Designing an antibody Fv against a DsrE/DsrF-like protein

The target is a bacterial protein of the DsrE/DsrF-like family.

Target sequence: MTDPITFTRHATILSSNIMQDTAILFTNEGLGQADRALRLKLAENFLLTLVENDTPPKSILFYGDGVKLCIVGSNCIDALLLLQEAGVPLILCRTCLEYYGLIDRVVVGQIGNMLQITEAMKSAGKVITV

The binder is an antibody Fv, with each chain, VH and VL, numbered sequentially.

Starting design: VH: QVQLVQSGAEVKKPGASVKVSCKASGYNLTNYAIHWVRQAPGQGLEYMGWIFPKLGFTNYAQKFQGRVTMTRDTSISTVYMEVRRLRSDDTAVYYCATSVYYTDVWGQGTLVTVSS VL: DIVMTQSPSSLSASVGDRVTITCRASQNINNNLHWYQHEPGKAPKLLIYAASSLAGGVTSRFSGSGSGTDFTLTISTLQPEDFATYYCLQTRGFRRTFGGGTKVDIK

Structure prediction before any mutation:
């Protein structure tokens, strides 16, 4: 772990207002386009950065392969649990979970529908697809 | 049954430090943050901060930055909260707490008395 | 840190009264507001979580409402065991904040 406390706190103050109105959207199992192992490592690092910088987003949304980050065995579970405890809504697409047979494997977040995900996107000032 | 059991009451002099332990049982300590809350005599509840034992991440309320350190020993399912440079207004009952599936669990409280 | 302003700081009431307690947050906390009952010498007890959800084992005389910045705890018919101090707690973000408390005394 880095020790970013002093620098990160100044950056956190400046960025926290923007992030509080931002929805983060995961459409893939991981961050971006890369080998699966790298995508998953980047996703964990990204989420932990939100925790370490004290910059919780307005919401985190998951559809497509993104729902796989919230199931048992995911390397993102710890970071997502911390964000959920900080009051960040984590909304997973039910249709996607049903398609993959993963409903019973969800360990963090709430199972929602596309209407809820669409409303979360519309109510945010910014949506970032990662 | 989920339980948090705290160390016993302590009497300290101003300038000393106190370290209160909080031992978890009935669940995996590493999966949930442990929060610390205190109440001084005649005062309301005051939030101090939290530790996430698995990763060792901590966050302290602004008032306690620089004087409070939270640590853990996951091998014995225990977290610790230390207050340094004690003052008389640090006299309080200190609680550890966690939330497991929307069920709050609180330790029994630890009275720390700071007097000359 | 987010400031929680709780009112009133104290009140006197009789058994059977309806009691209303409010908390106001210094910024939007969505529904991340919880209500606790606290008696001296005991650990705080969760009554309401997420603004309006009743905690397990808690009587339905307690109810919560509100979202955003303004929140209310209501005790519909005060009982002898309800004379205690009540606190709101906000949990939006990684730092939590209690309101100042409301002591409910017998009239």
């Amino acid at each position: 772990m880095t020790d970013p406390i002093t620098f990160t706190r100044h950056a956190t103050i400046l960025s926290s207002n923007i992030m509080q109105d931002t929805a983060i959207l995961f459409t893939n199992e991981g961050l971006g386009q890369a080998d699966r192992a790298l995508r998953l490592k980047l996703a964990e690092n990204f989420l932990l950065t939100l925790v370490e910088n004290d910059t919780p987003p307005k919401s985190i949304l998951f559809y497509g392969d993104g729902v796989k980050l919230c199931i048992v065995g995911s390397n993102c579970i710890d970071a997502l649990l911390l964000l959920q405890e900080a009051g960040v809504p984590l909304i997973l697409c039910r249709t996607c979970l049903e398609y993959y047979g993963l409903i019973d494997r969800v360990v963090v977040g709430q199972i929602g529908n596309m209407l809820q995900i669409t409303e979360a996107m519309k109510s945010a000032g910014k949506v970032i697809t990662v | 049954q989920v339980q948090l059991v705290q160390s016993g009451a302590e009497v300290k002099k101003p300038g000393a430090s106190v370290k209160v332990s909080c031992k978890a049982s009935g669940y995996n300590l590493t999966n949930y943050a442990i929060h610390w809350v205190r109440q001084a005599p005649g005062q309301g509840l005051e939030y101090m901060g939290w530790i996430f034992p698995k990763l060792g991440f901590t966050n302290y309320a602004q008032k306690f930055q620089g004087r409070v350190t939270m640590t853990r020993d996951t091998s014995i399912s225990t977290v610790y909260m230390e207050v340094r440079r004690l003052r008389s207004d640090d006299t309080a009952v200190y609680y550890c707490a966690t939330s497991v599936y929307y069920t709050d669990v609180w330790g029994q409280g630890t009275l720390v008395t700071v007097s000359s | 840190d987010i400031v929680m302003t709780q009112s009133p700081s104290s009140l006197s009431a009789s058994v059977g009264d309806r009691v209303t307690i409010t908390c106001r947050a210094s910024q939007n906390i969505n529904n991340n507001l919880h209500w606790y009952q606290h008696e001296p010498g005991k650990a705080p007890k969760l009554l309401i979580y997420a603004a309006s959800s009743l905690a397990g084992g808690v009587t339905s005389r307690f109810s919560g409402s509100g979202s955003g910045t303004d929140f209310t705890l209501t005790i519909s018919t005060l009982q002898p065991e309800d004379f205690a101090t009540y606190y709101c707690l906000q949990t939006r973000g990684f730092r939590r904040t209690f309101g100042g408390g409301t002591k409910v005394d017998i009239k």

The target's site includes helical stretches carrying Leu48, Val51 and Glu52, and Asp78, Leu82, Leu83, Glu85 and Ala86. Loops contribute Asp54, Pro56, Pro57 and Gly87. Below, binder residues are marked VH or VL, and unmarked numbered residues are the target's.

All structures and binding effects here are computed, not measured. Each variant makes one swap in the incumbent, the best design so far, and is compared with it.

What does VL R92Y, in CDR-L3, do? Result: the modelled interaction gets much weaker. VL Arg92 lies against Pro56 and hydrogen bonds to the backbone of Pro57. The tyrosine variant cannot be placed reliably on the target. A rigid ring probably cannot reach that backbone as the long, flexible arginine does.

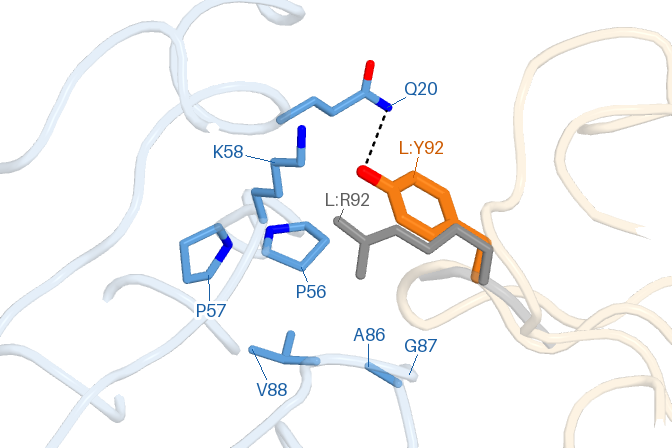
VL R92Y near Pro56, Pro57 and Ala86, with the old side chain gray, the new one orange and target residues blue. Only one of the repeated predictions is pictured each time, with dashes for its possible hydrogen bonds; the discussion ignores those that don't recur across predictions.

How does the neighbouring swap, VL G93S, fare? Result: it greatly weakens the modelled interaction. VL Gly93 makes a backbone-to-backbone hydrogen bond with Ala86, whereas serine leaves the binding arrangement uncertain. So close an approach may leave no room for a side chain, or may need a backbone shape that glycine adopts most easily.

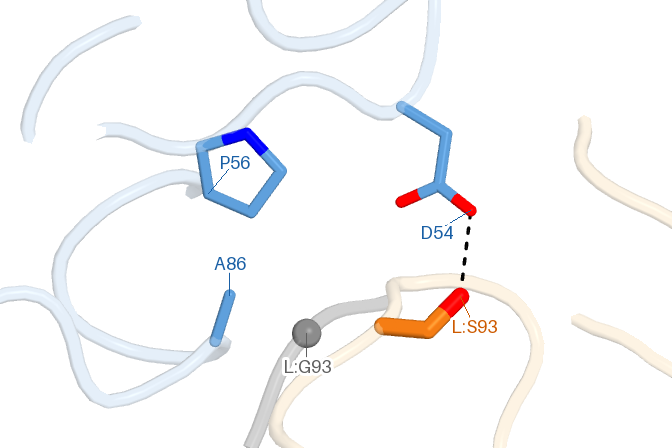
VL G93S with Asp54, Pro56 and Ala86.

What happens with VL F94R, next along the loop? Result: the modelled interaction becomes far weaker. VL Phe94 nestles among Val51, Asp54, Pro56, Leu82, Leu83 and Ala86, a mostly nonpolar patch. Arginine yields no dependable model of the complex, plausibly because burying a charge there is costly, even with Asp54 nearby.

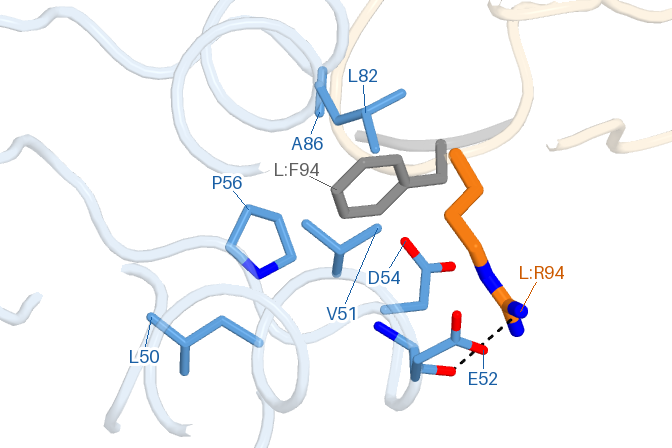
VL F94R with Val51, Asp54, Pro56, Leu82 and Ala86.

What about VL R92F? Result: a much weaker modelled interaction. Phenylalanine has no side-chain donor to maintain the hydrogen bond from VL Arg92 to Pro57, and the Fv's placement becomes unreliable. Rings with and without a hydroxyl fare alike, suggesting that contact with Pro56 cannot make up for arginine's polar tip.

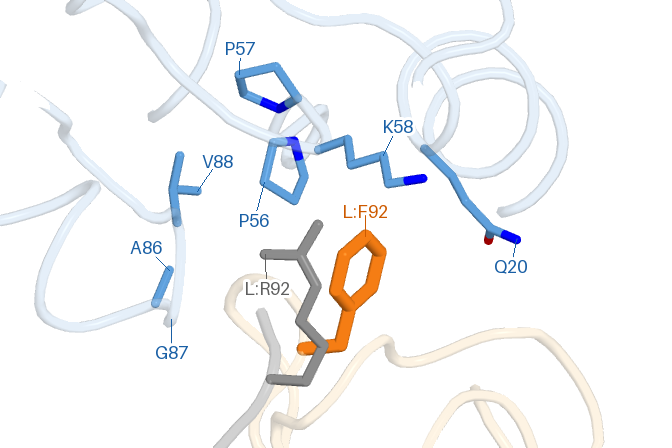
VL R92F with Pro56, Pro57 and Ala86.

How does VH F52Y, in CDR-H2, compare? Result: the modelled interaction gets stronger, and this variant becomes the incumbent. VH Phe52 rests against Asp78 and Leu82. Tyrosine keeps both contacts and adds a hydrogen bond to Asp78. The likely benefit is a hydroxyl that partners the carboxylate while the ring still covers the leucine.

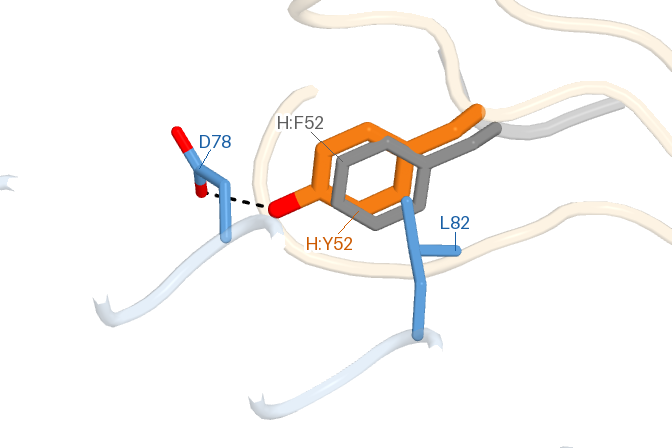
VH F52Y with Asp78 and Leu82.

With VH Tyr52 carried forward, what does VH K54E do in the same loop? Result: the modelled interaction weakens sharply. VH Lys54 lies against Asp78 and forms a salt bridge with it. Glutamate gives no trustworthy binding geometry, consistent with losing that attraction and bringing like charges together.

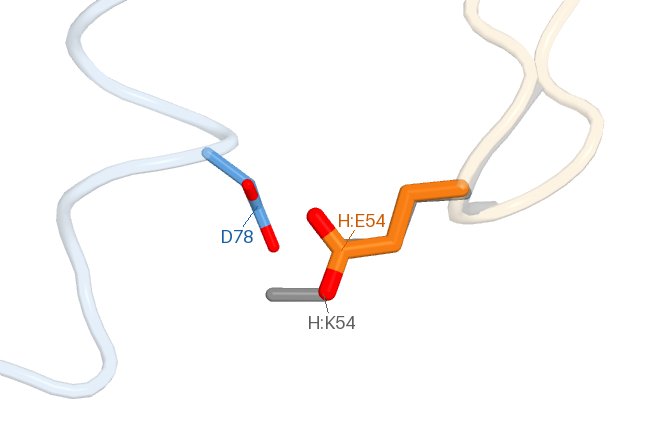
VH K54E beside Asp78, with the variant laid onto the earlier design's pose.

What is the effect of VL R92K? Result: the modelled interaction gets weaker. In the incumbent, VL Arg92 hydrogen bonds to the backbones of Pro57 and Ala86, while lysine only grazes Ala86. Lysine costs less than the rings did, but positive charge alone appears insufficient. Arginine's broad guanidinium group can bridge separate backbone carbonyls more readily than lysine's compact tip.

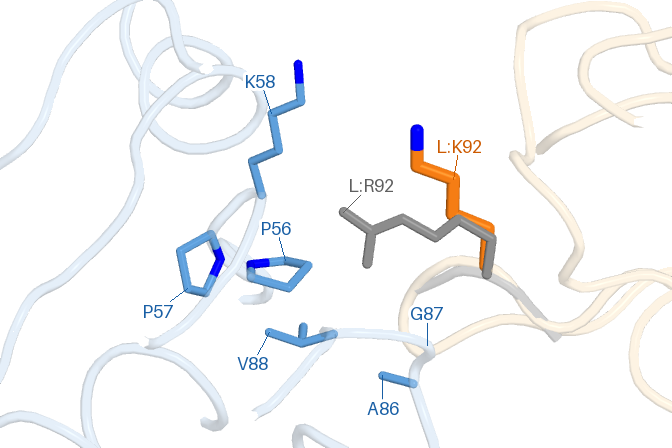
VL R92K with Pro56, Pro57 and Ala86.

What follows from VL N32R, in CDR-L1? Result: the modelled interaction is far weaker. VL Asn32 only brushes Gly87. Arginine presses against Gly87 and hydrogen bonds to the backbone of Glu85, but the Fv shifts and VL Arg92 loses its bonds to Pro57 and Ala86. The new contacts seem to displace more valuable ones.

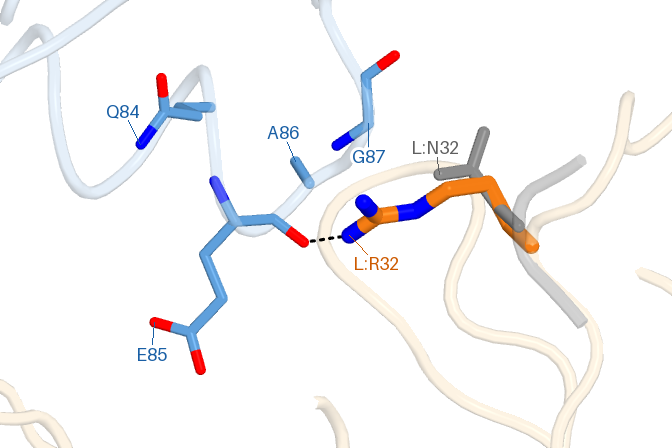
VL N32R with Glu85, Ala86 and Gly87.

How does VH F57S, in CDR-H2, turn out? Result: it weakens the modelled interaction. VH Phe57 covers Leu48, Val51 and Glu52, whereas serine makes only a glancing contact with Leu82. Elsewhere, VL Arg92 settles against Pro56 but loses its bond to Ala86. A small polar side chain probably leaves too much of the helix uncovered.

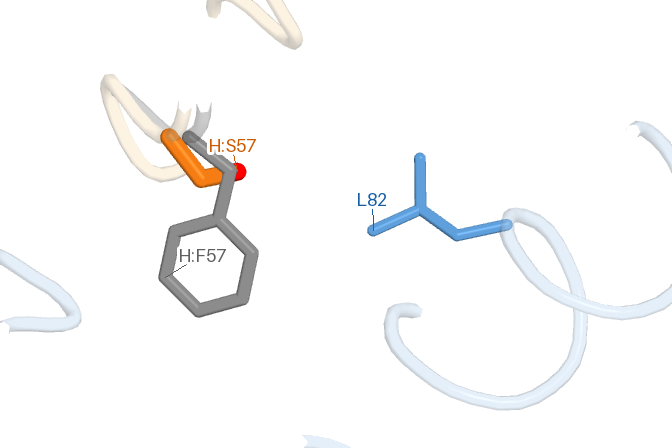
VH F57S near Leu82, with the old binder laid onto the new pose.

What does VH K54Y do? Result: the modelled interaction gets much weaker. The salt bridge from VH Lys54 to Asp78 is no longer possible, and the model cannot place the Fv with certainty. Since neutral tyrosine suffers as glutamate does, losing the positive charge is the simplest shared explanation.

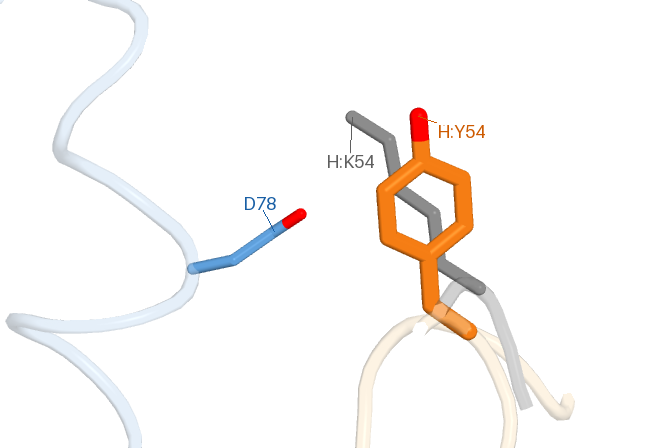
VH K54Y beside Asp78.

And VH F57R? Result: a weaker modelled interaction. Arginine only skims Leu48, Val51 and Glu52, where the ring sits firmly, and forms no salt bridge with Glu52. VL Arg92 also trades its bond to Ala86 for one to the backbone of Gly87. Despite the nearby acid, this spot appears to prefer a nonpolar partner.

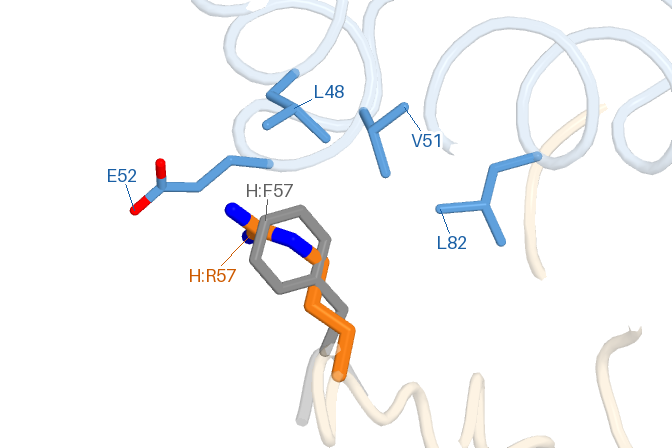
VH F57R with Leu48, Val51, Glu52 and Leu82.

What comes of VH Y52N? Result: the modelled interaction weakens greatly. VH Tyr52 hydrogen bonds to Asp78 and leans on both it and Leu82, while asparagine leaves the complex poorly defined. Asparagine can donate hydrogen bonds too, so the position likely needs the ring's reach and surface, with the hydroxyl as a bonus.

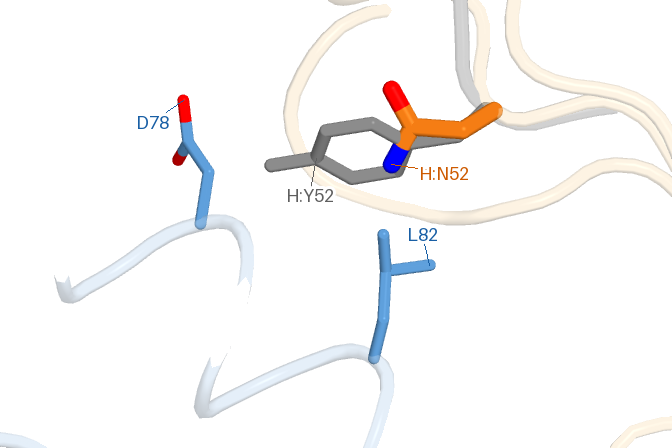
VH Y52N with Asp78 and Leu82.

How does VH F57A perform? Result: the modelled interaction becomes much weaker. Alanine gives up the contacts with Leu48, Val51 and Glu52 and keeps no consistent hold on the target. VL Arg92 again loses its bond to Ala86. A methyl group is presumably too short, though the contacts do not clearly explain why it does worse than serine.

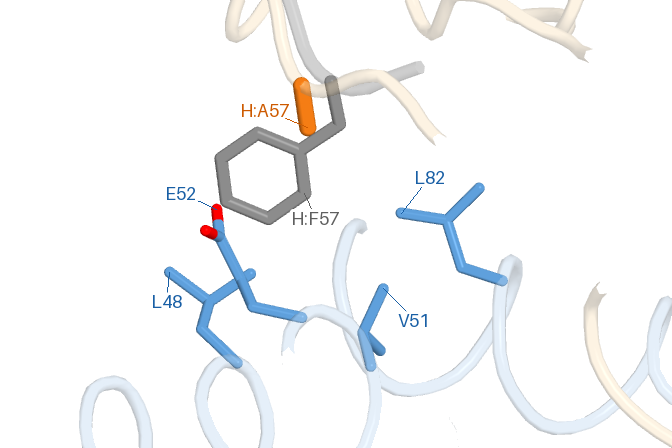
VH F57A with Leu48, Val51, Glu52 and Leu82.

What about VH F57L? Result: the modelled interaction gets stronger, making this variant the incumbent. Leucine rests against Glu52 but no longer against Leu48 or Val51, so its contacts alone do not explain the gain. Unlike the other swaps here, it preserves the bond from VL Arg92 to Ala86. A sizeable nonpolar side chain may help seat the whole Fv.

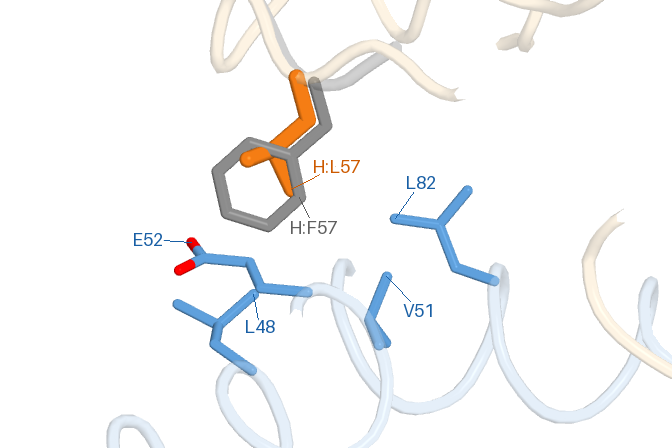
VH F57L with Leu48, Val51, Glu52 and Leu82.

With VH Tyr52 and VH Leu57 in place, what does VH H35N do in CDR-H1? Result: the modelled interaction gets weaker. VH His35, which hydrogen bonds to Glu85 in the starting design, now meets it only lightly. Asparagine makes no lasting target contact, although VL Arg96 gains a hydrogen bond to the backbone of Glu85. These small changes do not readily explain the loss.

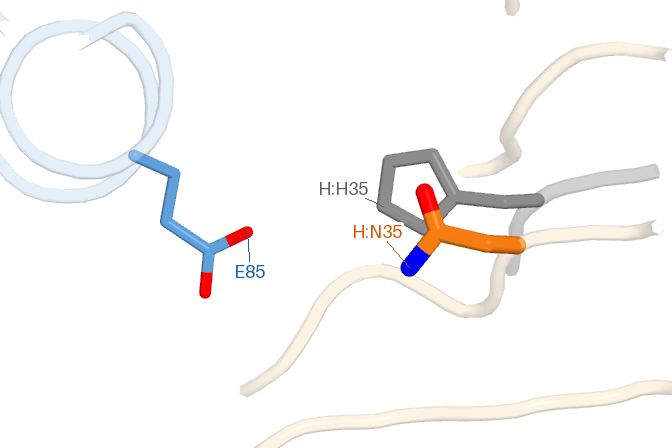
VH H35N near Glu85.

The best design overall combines VH F52Y and VH F57L. Its modelled interaction is much stronger than that of the starting design, and its interface is predicted with confidence.

Final design: VH: QVQLVQSGAEVKKPGASVKVSCKASGYNLTNYAIHWVRQAPGQGLEYMGWIYPKLGLTNYAQKFQGRVTMTRDTSISTVYMEVRRLRSDDTAVYYCATSVYYTDVWGQGTLVTVSS VL: DIVMTQSPSSLSASVGDRVTITCRASQNINNNLHWYQHEPGKAPKLLIYAASSLAGGVTSRFSGSGSGTDFTLTISTLQPEDFATYYCLQTRGFRRTFGGGTKVDIK

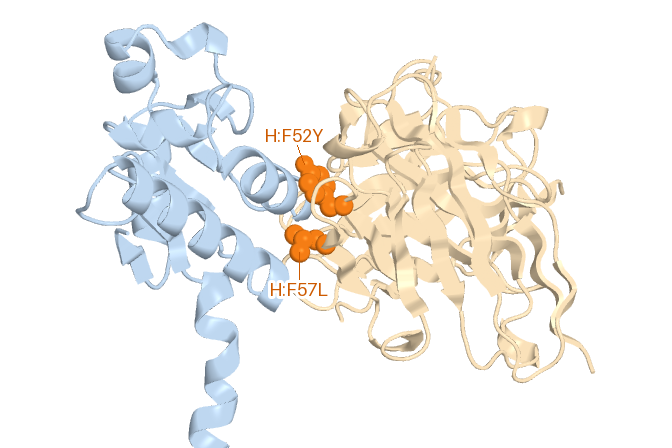
The whole final complex, with the target pale blue, the binder pale orange and the side chains that differ from the start as orange spheres.

What does this target want from a binder? The predictions favor an interface carried by CDR-H2 and CDR-L3. At Asp78, they favor a ring with a hydrogen-bond donor, VH Tyr52, beside a positive charge, VH Lys54. Against the helix bearing Glu52, they favor a substantial nonpolar side chain at VH position 57, with leucine ahead of phenylalanine.

In CDR-L3, they favor VL Arg92 to bridge the backbones of Pro57 and Ala86, VL Gly93 to approach Ala86 closely, and VL Phe94 to fill the nonpolar patch. In the final model, VH Trp50 also lies against Val51 and Leu82, and VL Arg95 forms a salt bridge with Asp54, though neither binder position is tested by a swap.

The predictions argue against rings or lysine at VL 92, even a small side chain at VL 93, and a positive charge at VL 94. They also disfavor shortening VH 52, removing the charge at VH 54, and small or positively charged residues at VH 57. At the margins, they favor keeping VH His35 and VL Asn32, where a longer side chain can add contacts yet disturb those that appear to matter more.